A tyrosine stood out among the residues at the binding site of this DUF370 domain-containing protein from Veillonellaceae. It sat on a helix beside an isoleucine-rich strand, offering both a ring for nonpolar contact and a hydroxyl for hydrogen bonding. Every structure and outcome described here came from computation, with no binding measured in the laboratory.

Target sequence: MYLHIGENEVIPLTSIISIVKCHPTKSVKTNSVKKFNKPFIAVGNISDNKIKSYVLTDEYLYGSPITLETLIKRYKNIFSRSQKFI

Starting minibinder, 94 residues: NKSKSKAKFFSFEYEGEEVLFSLLFVDSLKKILDNYSGKSPAILALAYRIVKKIKFLAELSKEQGKEEEISRVASEIFELIDKFYEKLKKEKNQ

Predicted complex (target, then binder):
């Protein structure tokens, strides 16, 4: 099972540790995500001001153009489909 | 065996930001340990400590007025996760 996090980037659900909301202000650029000791990938090579969320995985920290709210909906939808077909 | 899919994540506020934490990560840790051929007690202890703290945080996140403790425990978990992968990487490179 995979989560689409923007552009052509699709990651395994099991690789995801955490997803952090990026506020429209600059404060997210400077503080909480710097604590994660992971190589950074901007999905689709987007600029910092287009990042809507950060996805922490086992290997990378991704900057995604997709909001946390939308990623949660995608996450839930993946599990809803799985549960219905079992 | 009925699975409860809605318990696959929890959310909390961490340093003024909304955070989703994946409970599937607990399953990922178990798979890593099942495939772990090393005998390092430190790596095994980190993994069990991380799982216990994640479960504690999930329950803590349901309580109101616990924002400082939630942030402290979340920071501890992220630090332990970083140490866990760092030790695994070092052992793999030996």

The binder's second strand paired with the target's strand through backbone hydrogen bonds to Ile19 and Lys21. Binder Phe9, Ser22 and Leu24 met the target helix bearing that tyrosine, Tyr75, while the binder's third helix reached target Ile17, Phe36 and Leu56. Each variant was compared with the working design, the best one up to that point.

## Variant 1: E15S and E17I

Binder Glu15, in a loop, formed a salt bridge with target Lys35. Glu17, on the second strand, touched target Val20 and His23 and hydrogen-bonded to Ser32. With both replaced, binding became far less likely by the model, and the pair was dropped. No reliable complex emerged. Losing acidic groups beside a lysine-rich stretch of the target may have hurt, though neither edit was isolated.

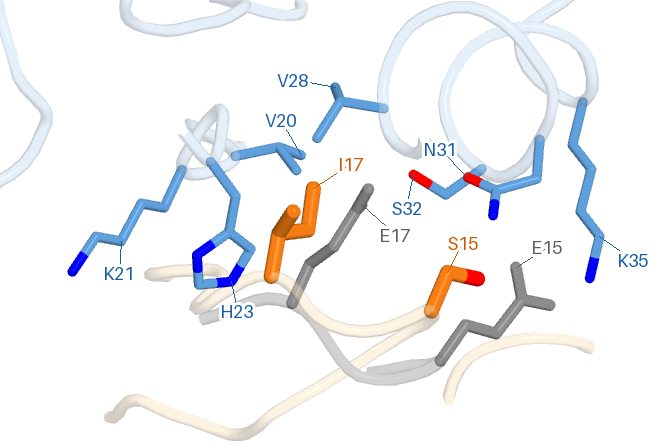
E15S and E17I laid onto the earlier pose near target Val20, His23, Ser32 and Lys35, with old side chains gray, new ones orange and target residues blue. Only one of the repeated predictions is pictured each time, with dashes for its possible hydrogen bonds; the discussion ignores those that don't recur across predictions.

## Variant 2: L20P and Y85R

Binder Leu20 made backbone hydrogen bonds to target Ser18 and Ile19 and rested against Ile19 and Ile72. Tyr85, on the third helix, touched target Asp58. The edits were predicted to impair binding severely and were discarded. The model could not settle on a placement. Proline lacks the amide hydrogen used in strand pairing, making it a likely culprit, although the arginine may have contributed.

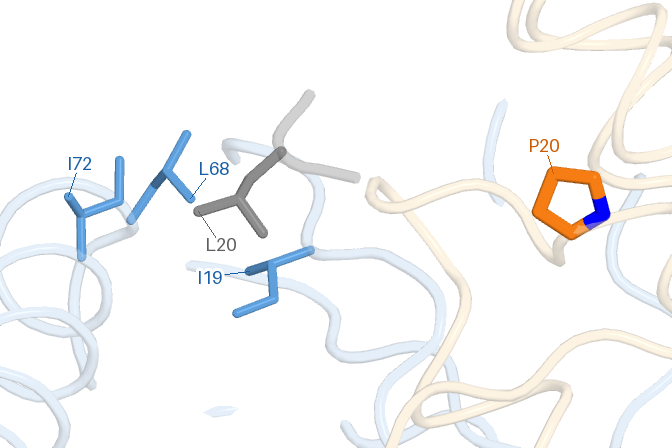
L20P laid onto the earlier pose beside target Ile19, Leu68 and Ile72.

## Variant 3: L20F

Here binder Leu20, lying against target Ile19 and Ile72, was changed alone. The modelled interaction got stronger, and this variant became the working design. Phe20 kept the backbone bonds and both isoleucine contacts while also reaching target Tyr75. Elsewhere, binder Tyr14 gained a hydrogen bond to target Lys35. The larger ring probably filled the nonpolar space between the target's strand and helix more completely.

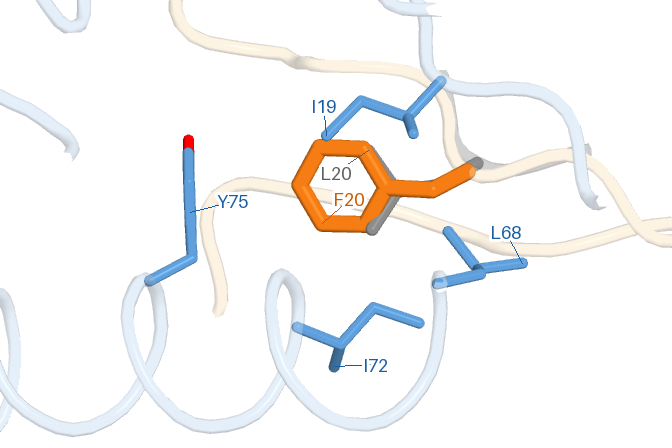
L20F among target Ile19, Leu68, Ile72 and Tyr75.

## Variant 4: E18Q and F78M

Binder Glu18 paired through its backbone with target Lys21, touched Leu68 and lay near the like-charged Glu69. Phe78, on the third helix, nestled against target Ser18, Phe36 and Leu56. Expected affinity fell sharply, so neither edit was kept. The complex had no dependable arrangement. Glutamine should have eased the charge repulsion, so suspicion fell on the loss of the aromatic ring, without proof.

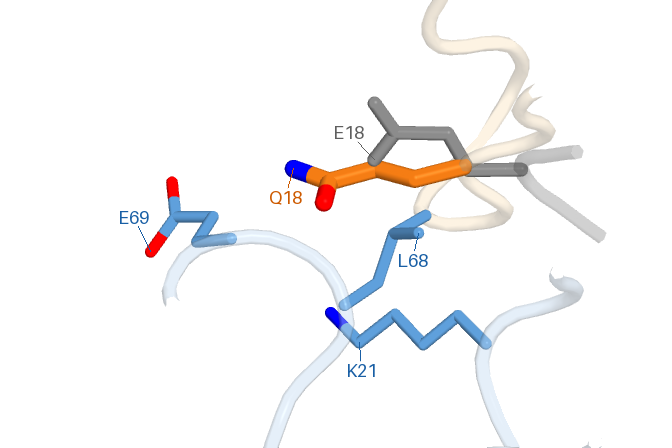
E18Q near target Lys21, Leu68 and Glu69.

## Variant 5: F21Y and S28G

Binder Phe21, on the second strand, lay against target Ile17 and Ser18. Ser28, in the first helix, hydrogen-bonded to the backbone of target Thr14. This variant was much less likely to bind, by the model, and was set aside. Its position on the target was too uncertain to interpret. An added hydroxyl might have suited a snug site poorly, or glycine might have loosened the helix.

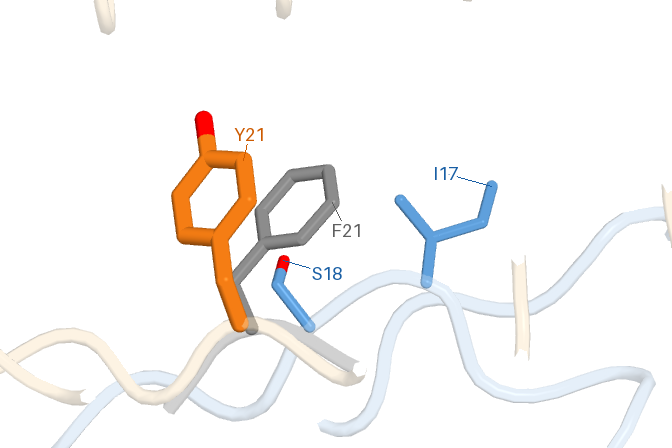
F21Y beside target Ile17 and Ser18.

## Variant 6: F9D

Binder Phe9 reached from a loop to cover target Ile72, Tyr75 and Lys76. With aspartate there, the modelled interaction got much weaker, and phenylalanine stayed. Asp9 formed a salt bridge with target Lys76 but gave up the ring's contacts. Backbone bonds from binder Lys8 to target Tyr75 and from binder Phe20 to target Ser18 also disappeared. An exposed ion pair was apparently poor compensation for covering nonpolar surface.

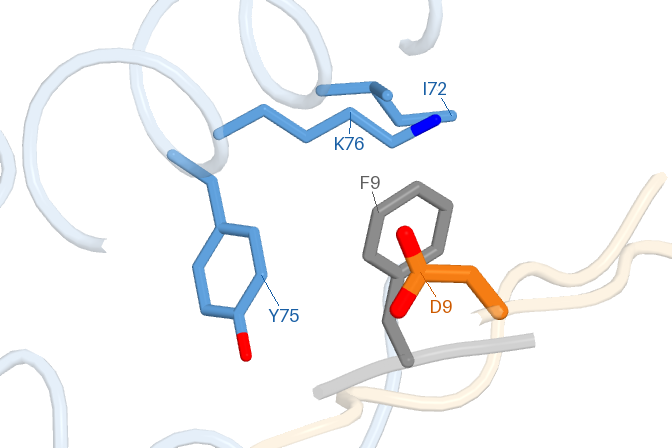
F9D facing target Ile72, Tyr75 and Lys76.

## Variant 7: K8R and E18G

Binder Lys8, in a loop, touched target Phe79 and made a backbone bond to Tyr75, while Glu18 lay by target Lys21, Leu68 and Glu69. Predicted binding was essentially unchanged, and the working design stood. Arg8 did what lysine had done. Gly18 kept the backbone pairing but shed the side-chain contacts and the nearby like charge. Binder Ser22 and Leu24 lost touch with target Ile16 and Leu13, respectively, so gains and losses may have cancelled.

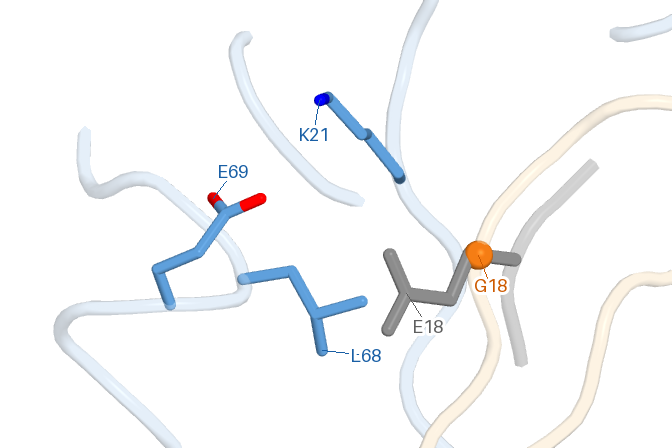
E18G next to target Lys21, Leu68 and Glu69.

## Variant 8: E18D and F21W

These edits shortened binder Glu18, which touched target Lys21 and Leu68, and enlarged Phe21, which touched target Ile17 and Ser18. They were expected to reduce affinity greatly and were not retained. Asp18 no longer reached target Leu68. Trp21 hydrogen-bonded to the backbone of target Ile17 but lost Ser18, and binder Phe20 lost its backbone bond to that serine. The bulky indole may have disturbed the strand pairing, though its effect was not separated from the aspartate's.

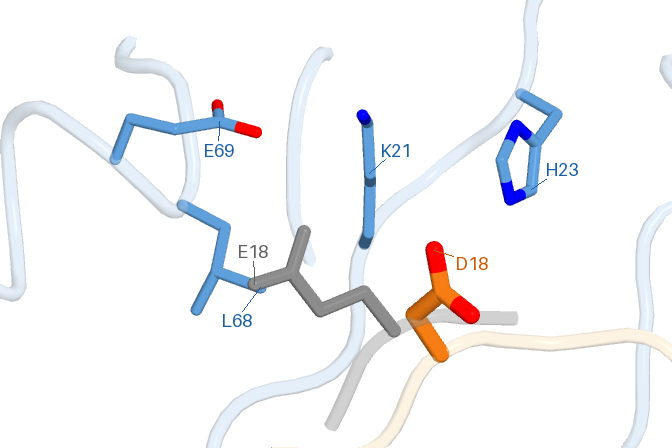
E18D near target Lys21, His23, Leu68 and Glu69.

## Variant 9: E18G and L23P

Binder Glu18, close to target Glu69, again became glycine, this time alongside an edit to Leu23, which began the first helix and made no lasting contact. The pair was predicted to improve binding, and both edits entered the working design. Gly18 preserved the pairing with target Lys21. Pro23 and binder Ser22 now rested against target Tyr75, and binder Phe9 traded target Ile72 for Phe79, although binder Lys8 and Tyr14 lost their hydrogen bonds to the target.

Proline often suits a helix's first turn and may have steadied this segment against the tyrosine. The neutral result with E18G in variant 7 pointed toward the proline, but L23P was never tested alone.

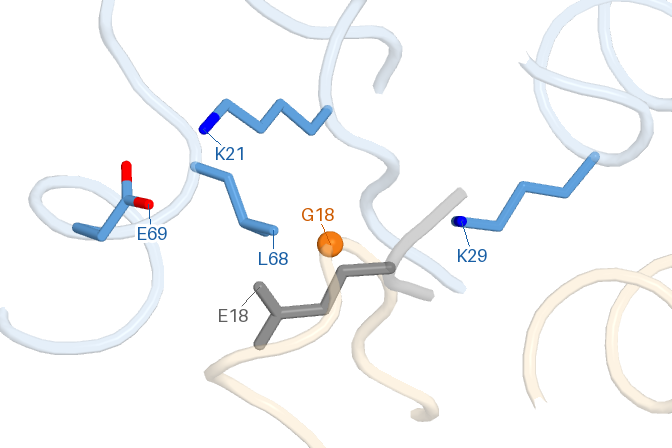
E18G with target Lys21, Lys29, Leu68 and Glu69.

## Variant 10: F20Q and L24V

Binder Phe20 contacted target Ile19, Ile72 and Tyr75, and Leu24, in the first helix, contacted target Leu13, Thr14 and Phe79. Replacing both weakened the modelled interaction considerably, and the variant was abandoned. The binder shifted on the target. Gln20 lost the side-chain contacts with target Ile19 and Tyr75 and the backbone bond to Ser18, while Val24 fell short of target Leu13. A polar amide and a shorter branch probably covered this nonpolar surface less well.

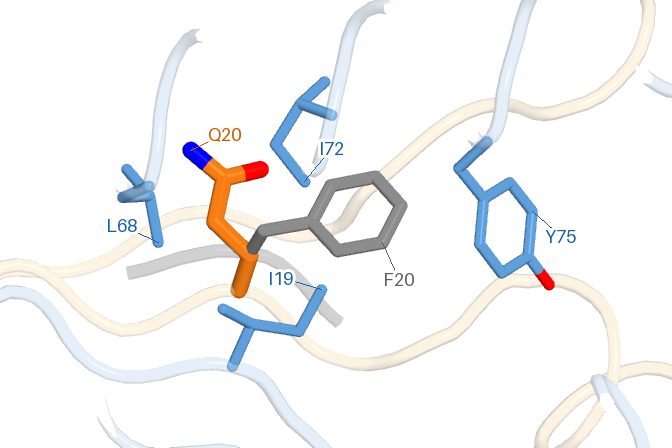
F20Q among target Ile19, Leu68, Ile72 and Tyr75.

## Variant 11: E17N and I81L

By now binder Glu17 only grazed target Lys29, while Ile81, on the third helix, touched target Ile17. The model rated this variant less likely to bind, so both original residues remained. Asn17 just brushed target Lys21, and Leu81 still met target Ile17. Such small contact changes did not explain the decline.

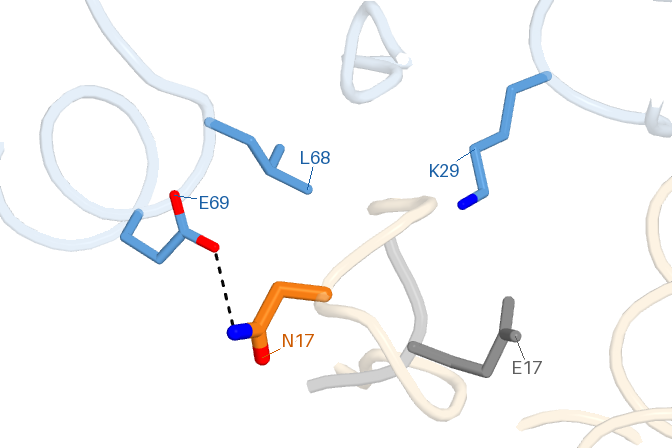
E17N in the vicinity of target Lys29, Leu68 and Glu69.

## Variant 12: F12I and F20I

Binder Phe12, on the first strand, had no regular target partner, whereas Phe20 touched target Ile19, Ile72 and Tyr75. The two isoleucines were expected to reduce affinity and were left behind. Ile12 also stayed clear of the target. Ile20 kept the backbone bonds but exchanged target Tyr75 for Leu68. This fitted the apparent value of reaching the tyrosine in variant 3, though F12I could also have affected the binder's fold.

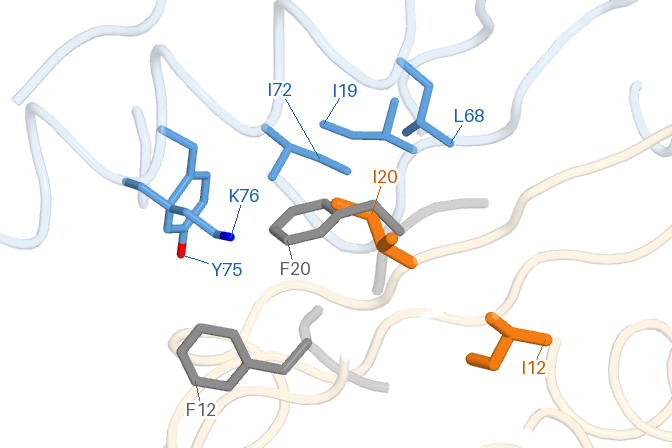
F20I and F12I with target Ile19, Leu68, Ile72, Tyr75 and Lys76.

## Variant 13: S75D and D82N

Both positions lay on the binder's third helix, where Ser75 skimmed target Val28, Lys29 and Ser32, and Asp82 skimmed target Phe36 and Asn37. The edits were predicted to enhance affinity and were carried forward together. Asp75 made no persistent contact, and Asn82 remained as marginal as its predecessor. Moving a negative charge toward target Lys29 might have helped at a distance, but the contacts offered no explanation.

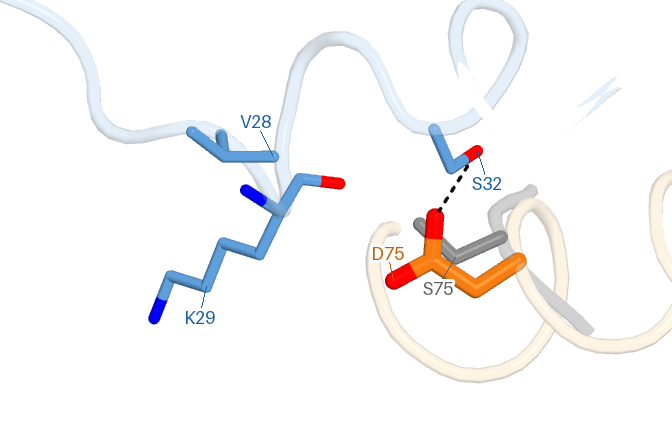
S75D near target Val28, Lys29 and Ser32.

## Variant 14: F25Y

Binder Phe25, in the first helix, leaned against target Ile17. Adding a hydroxyl made the modelled interaction weaker, and the edit was rejected. Tyr25 touched the same isoleucine and gained no hydrogen bond to the target. Its hydroxyl may have paid a desolvation cost for no return.

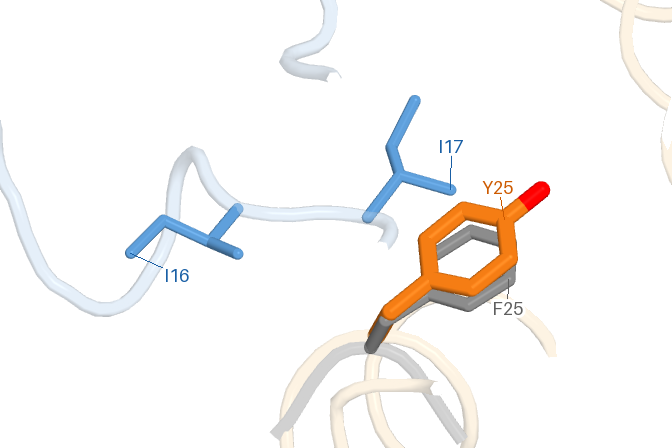
F25Y beside target Ile16 and Ile17.

## Variant 15: S28K

Binder Ser28 no longer held a consistent contact in the working design. Lysine left the predicted affinity about the same and was not adopted. Lys28 touched target Thr14 and hydrogen-bonded to its backbone. Pinning a flexible side chain at the interface rim may have cost about as much as the bond gained.

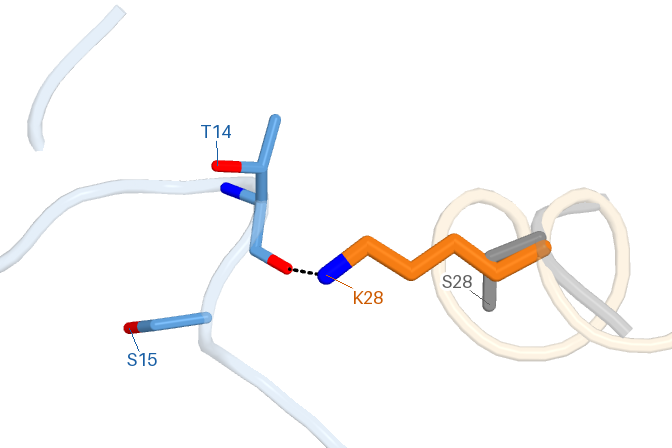
S28K near target Thr14 and Ser15.

## Variant 16: G38N

Binder Gly38 occupied a loop away from the target. By the model, the variant was about as likely to bind as before, so glycine stayed. Asn38 also found no partner, and this distant loop apparently accepted either residue.

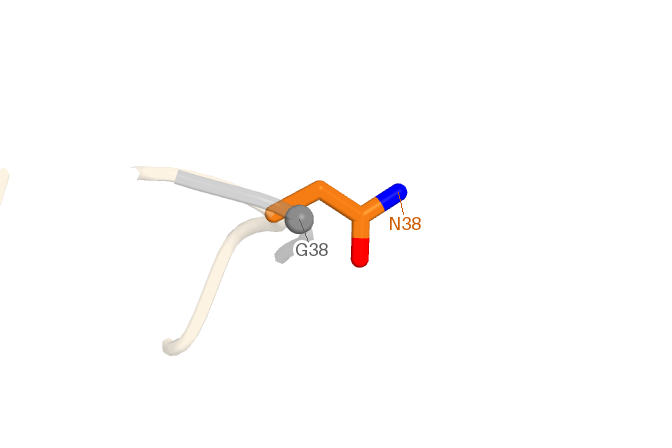
G38N, with no target residue close enough to draw.

## Variant 17: G16D

Binder Gly16, in the loop before the second strand, made only glancing contact with target Lys21. The modelled interaction held level, and the working design was unchanged. Asp16 formed no salt bridge with the lysine, so the added charge probably faced solvent.

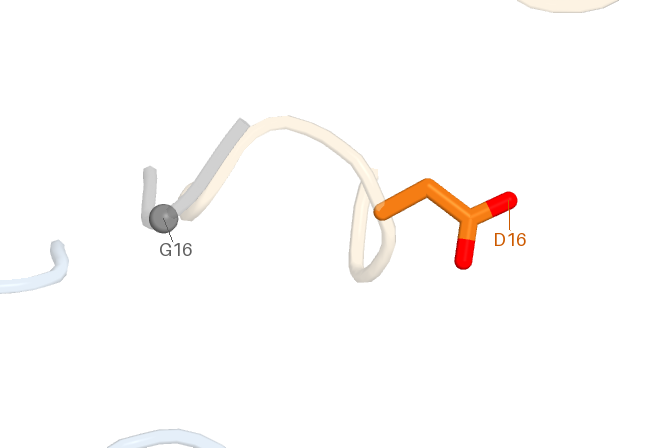
G16D with the old binder laid onto the new pose and no target residue near enough to draw.

## Variant 18: S5R

Binder Ser5, near the amino terminus, did not engage the target. Arginine made no appreciable difference to predicted binding and was not kept. Arg5 likewise remained unengaged, presumably too far from the interface to matter.

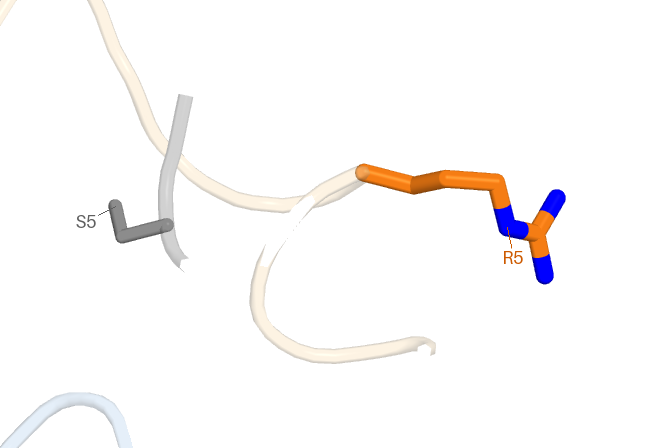
S5R with the old binder laid onto the new pose and no target residue within drawing range.

## Variant 19: V19H and P23L

Binder Val19, on the second strand, lightly touched target Ser18, Ile19, Val20 and Leu68, while Pro23 sat against target Tyr75. These edits were predicted to impair binding greatly, and both were discarded. His19 pressed against target Val20, which binder Phe78 no longer reached. Leu23 left the target, and binder Ser22 stopped resting against target Tyr75. Crowding by histidine, loss of the proline, or both could have been responsible.

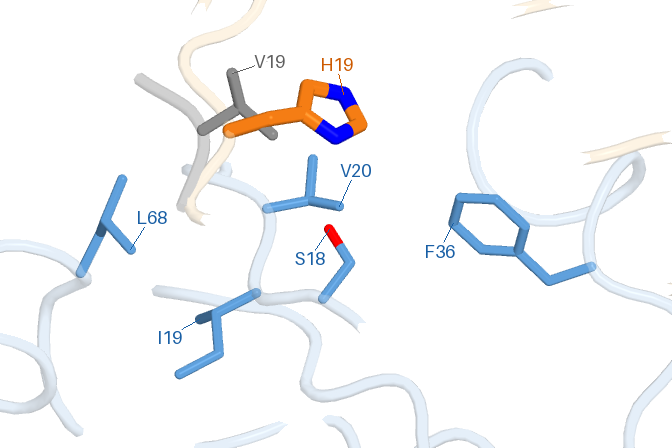
V19H among target Ser18, Ile19, Val20, Phe36 and Leu68.

## What the target asked of a binder

The best design overall was variant 13, which carried E18G, L20F, L23P, S75D and D82N. It had a confidently modelled interface and was predicted to bind far better than the starting design.

Final sequence: NKSKSKAKFFSFEYEGEGVFFSPLFVDSLKKILDNYSGKSPAILALAYRIVKKIKFLAELSKEQGKEEEISRVADEIFELINKFYEKLKKEKNQ

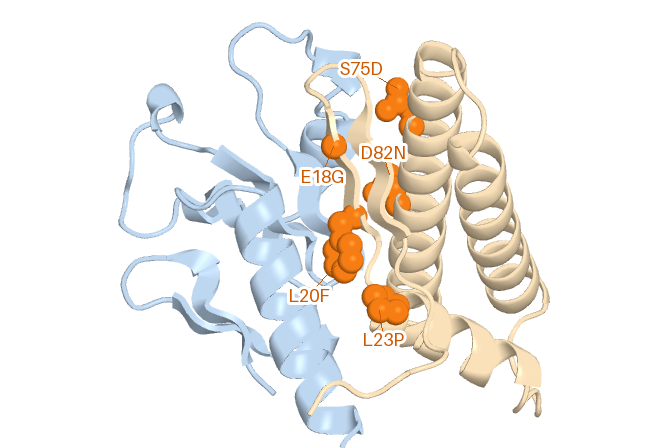
The whole final complex, with the target pale blue, the binder pale orange and side chains that differ from the start shown as orange spheres.

The predictions favored a binder whose backbone, from position 18 to 22, paired with target Ile17 through Lys21, with nonpolar side chains covering the surface on either side. Toward the target's helix, they favored phenylalanine at binder position 20 against Ile19, Ile72 and Tyr75, and at position 9 against Tyr75, Lys76 and Phe79. Binder Ser22 supplied a small hydrogen-bonding partner for that tyrosine, Pro23 lay against it, and Leu24 reached target Leu13 and Phe79.

On the other side, binder Phe25, Ile81 and Tyr85 gathered around target Ile17, while Phe21 met target Ser18 and Phe78 covered target Val20, Phe36 and Leu56. The support for glycine at binder position 18, proline at 23, aspartate at 75 and asparagine at 82 came only from paired edits.

The clearest things to avoid were trading the binder's Phe9 ring for a charge and adding a hydroxyl to Phe25. Paired edits also cautioned against proline or a polar side chain at position 20, and against bulkier residues at 19 and 21. Added charges and hydrogen bonds at the rim did little on their own, and the predictions most consistently favored intact strand pairing with close nonpolar contact around target Tyr75.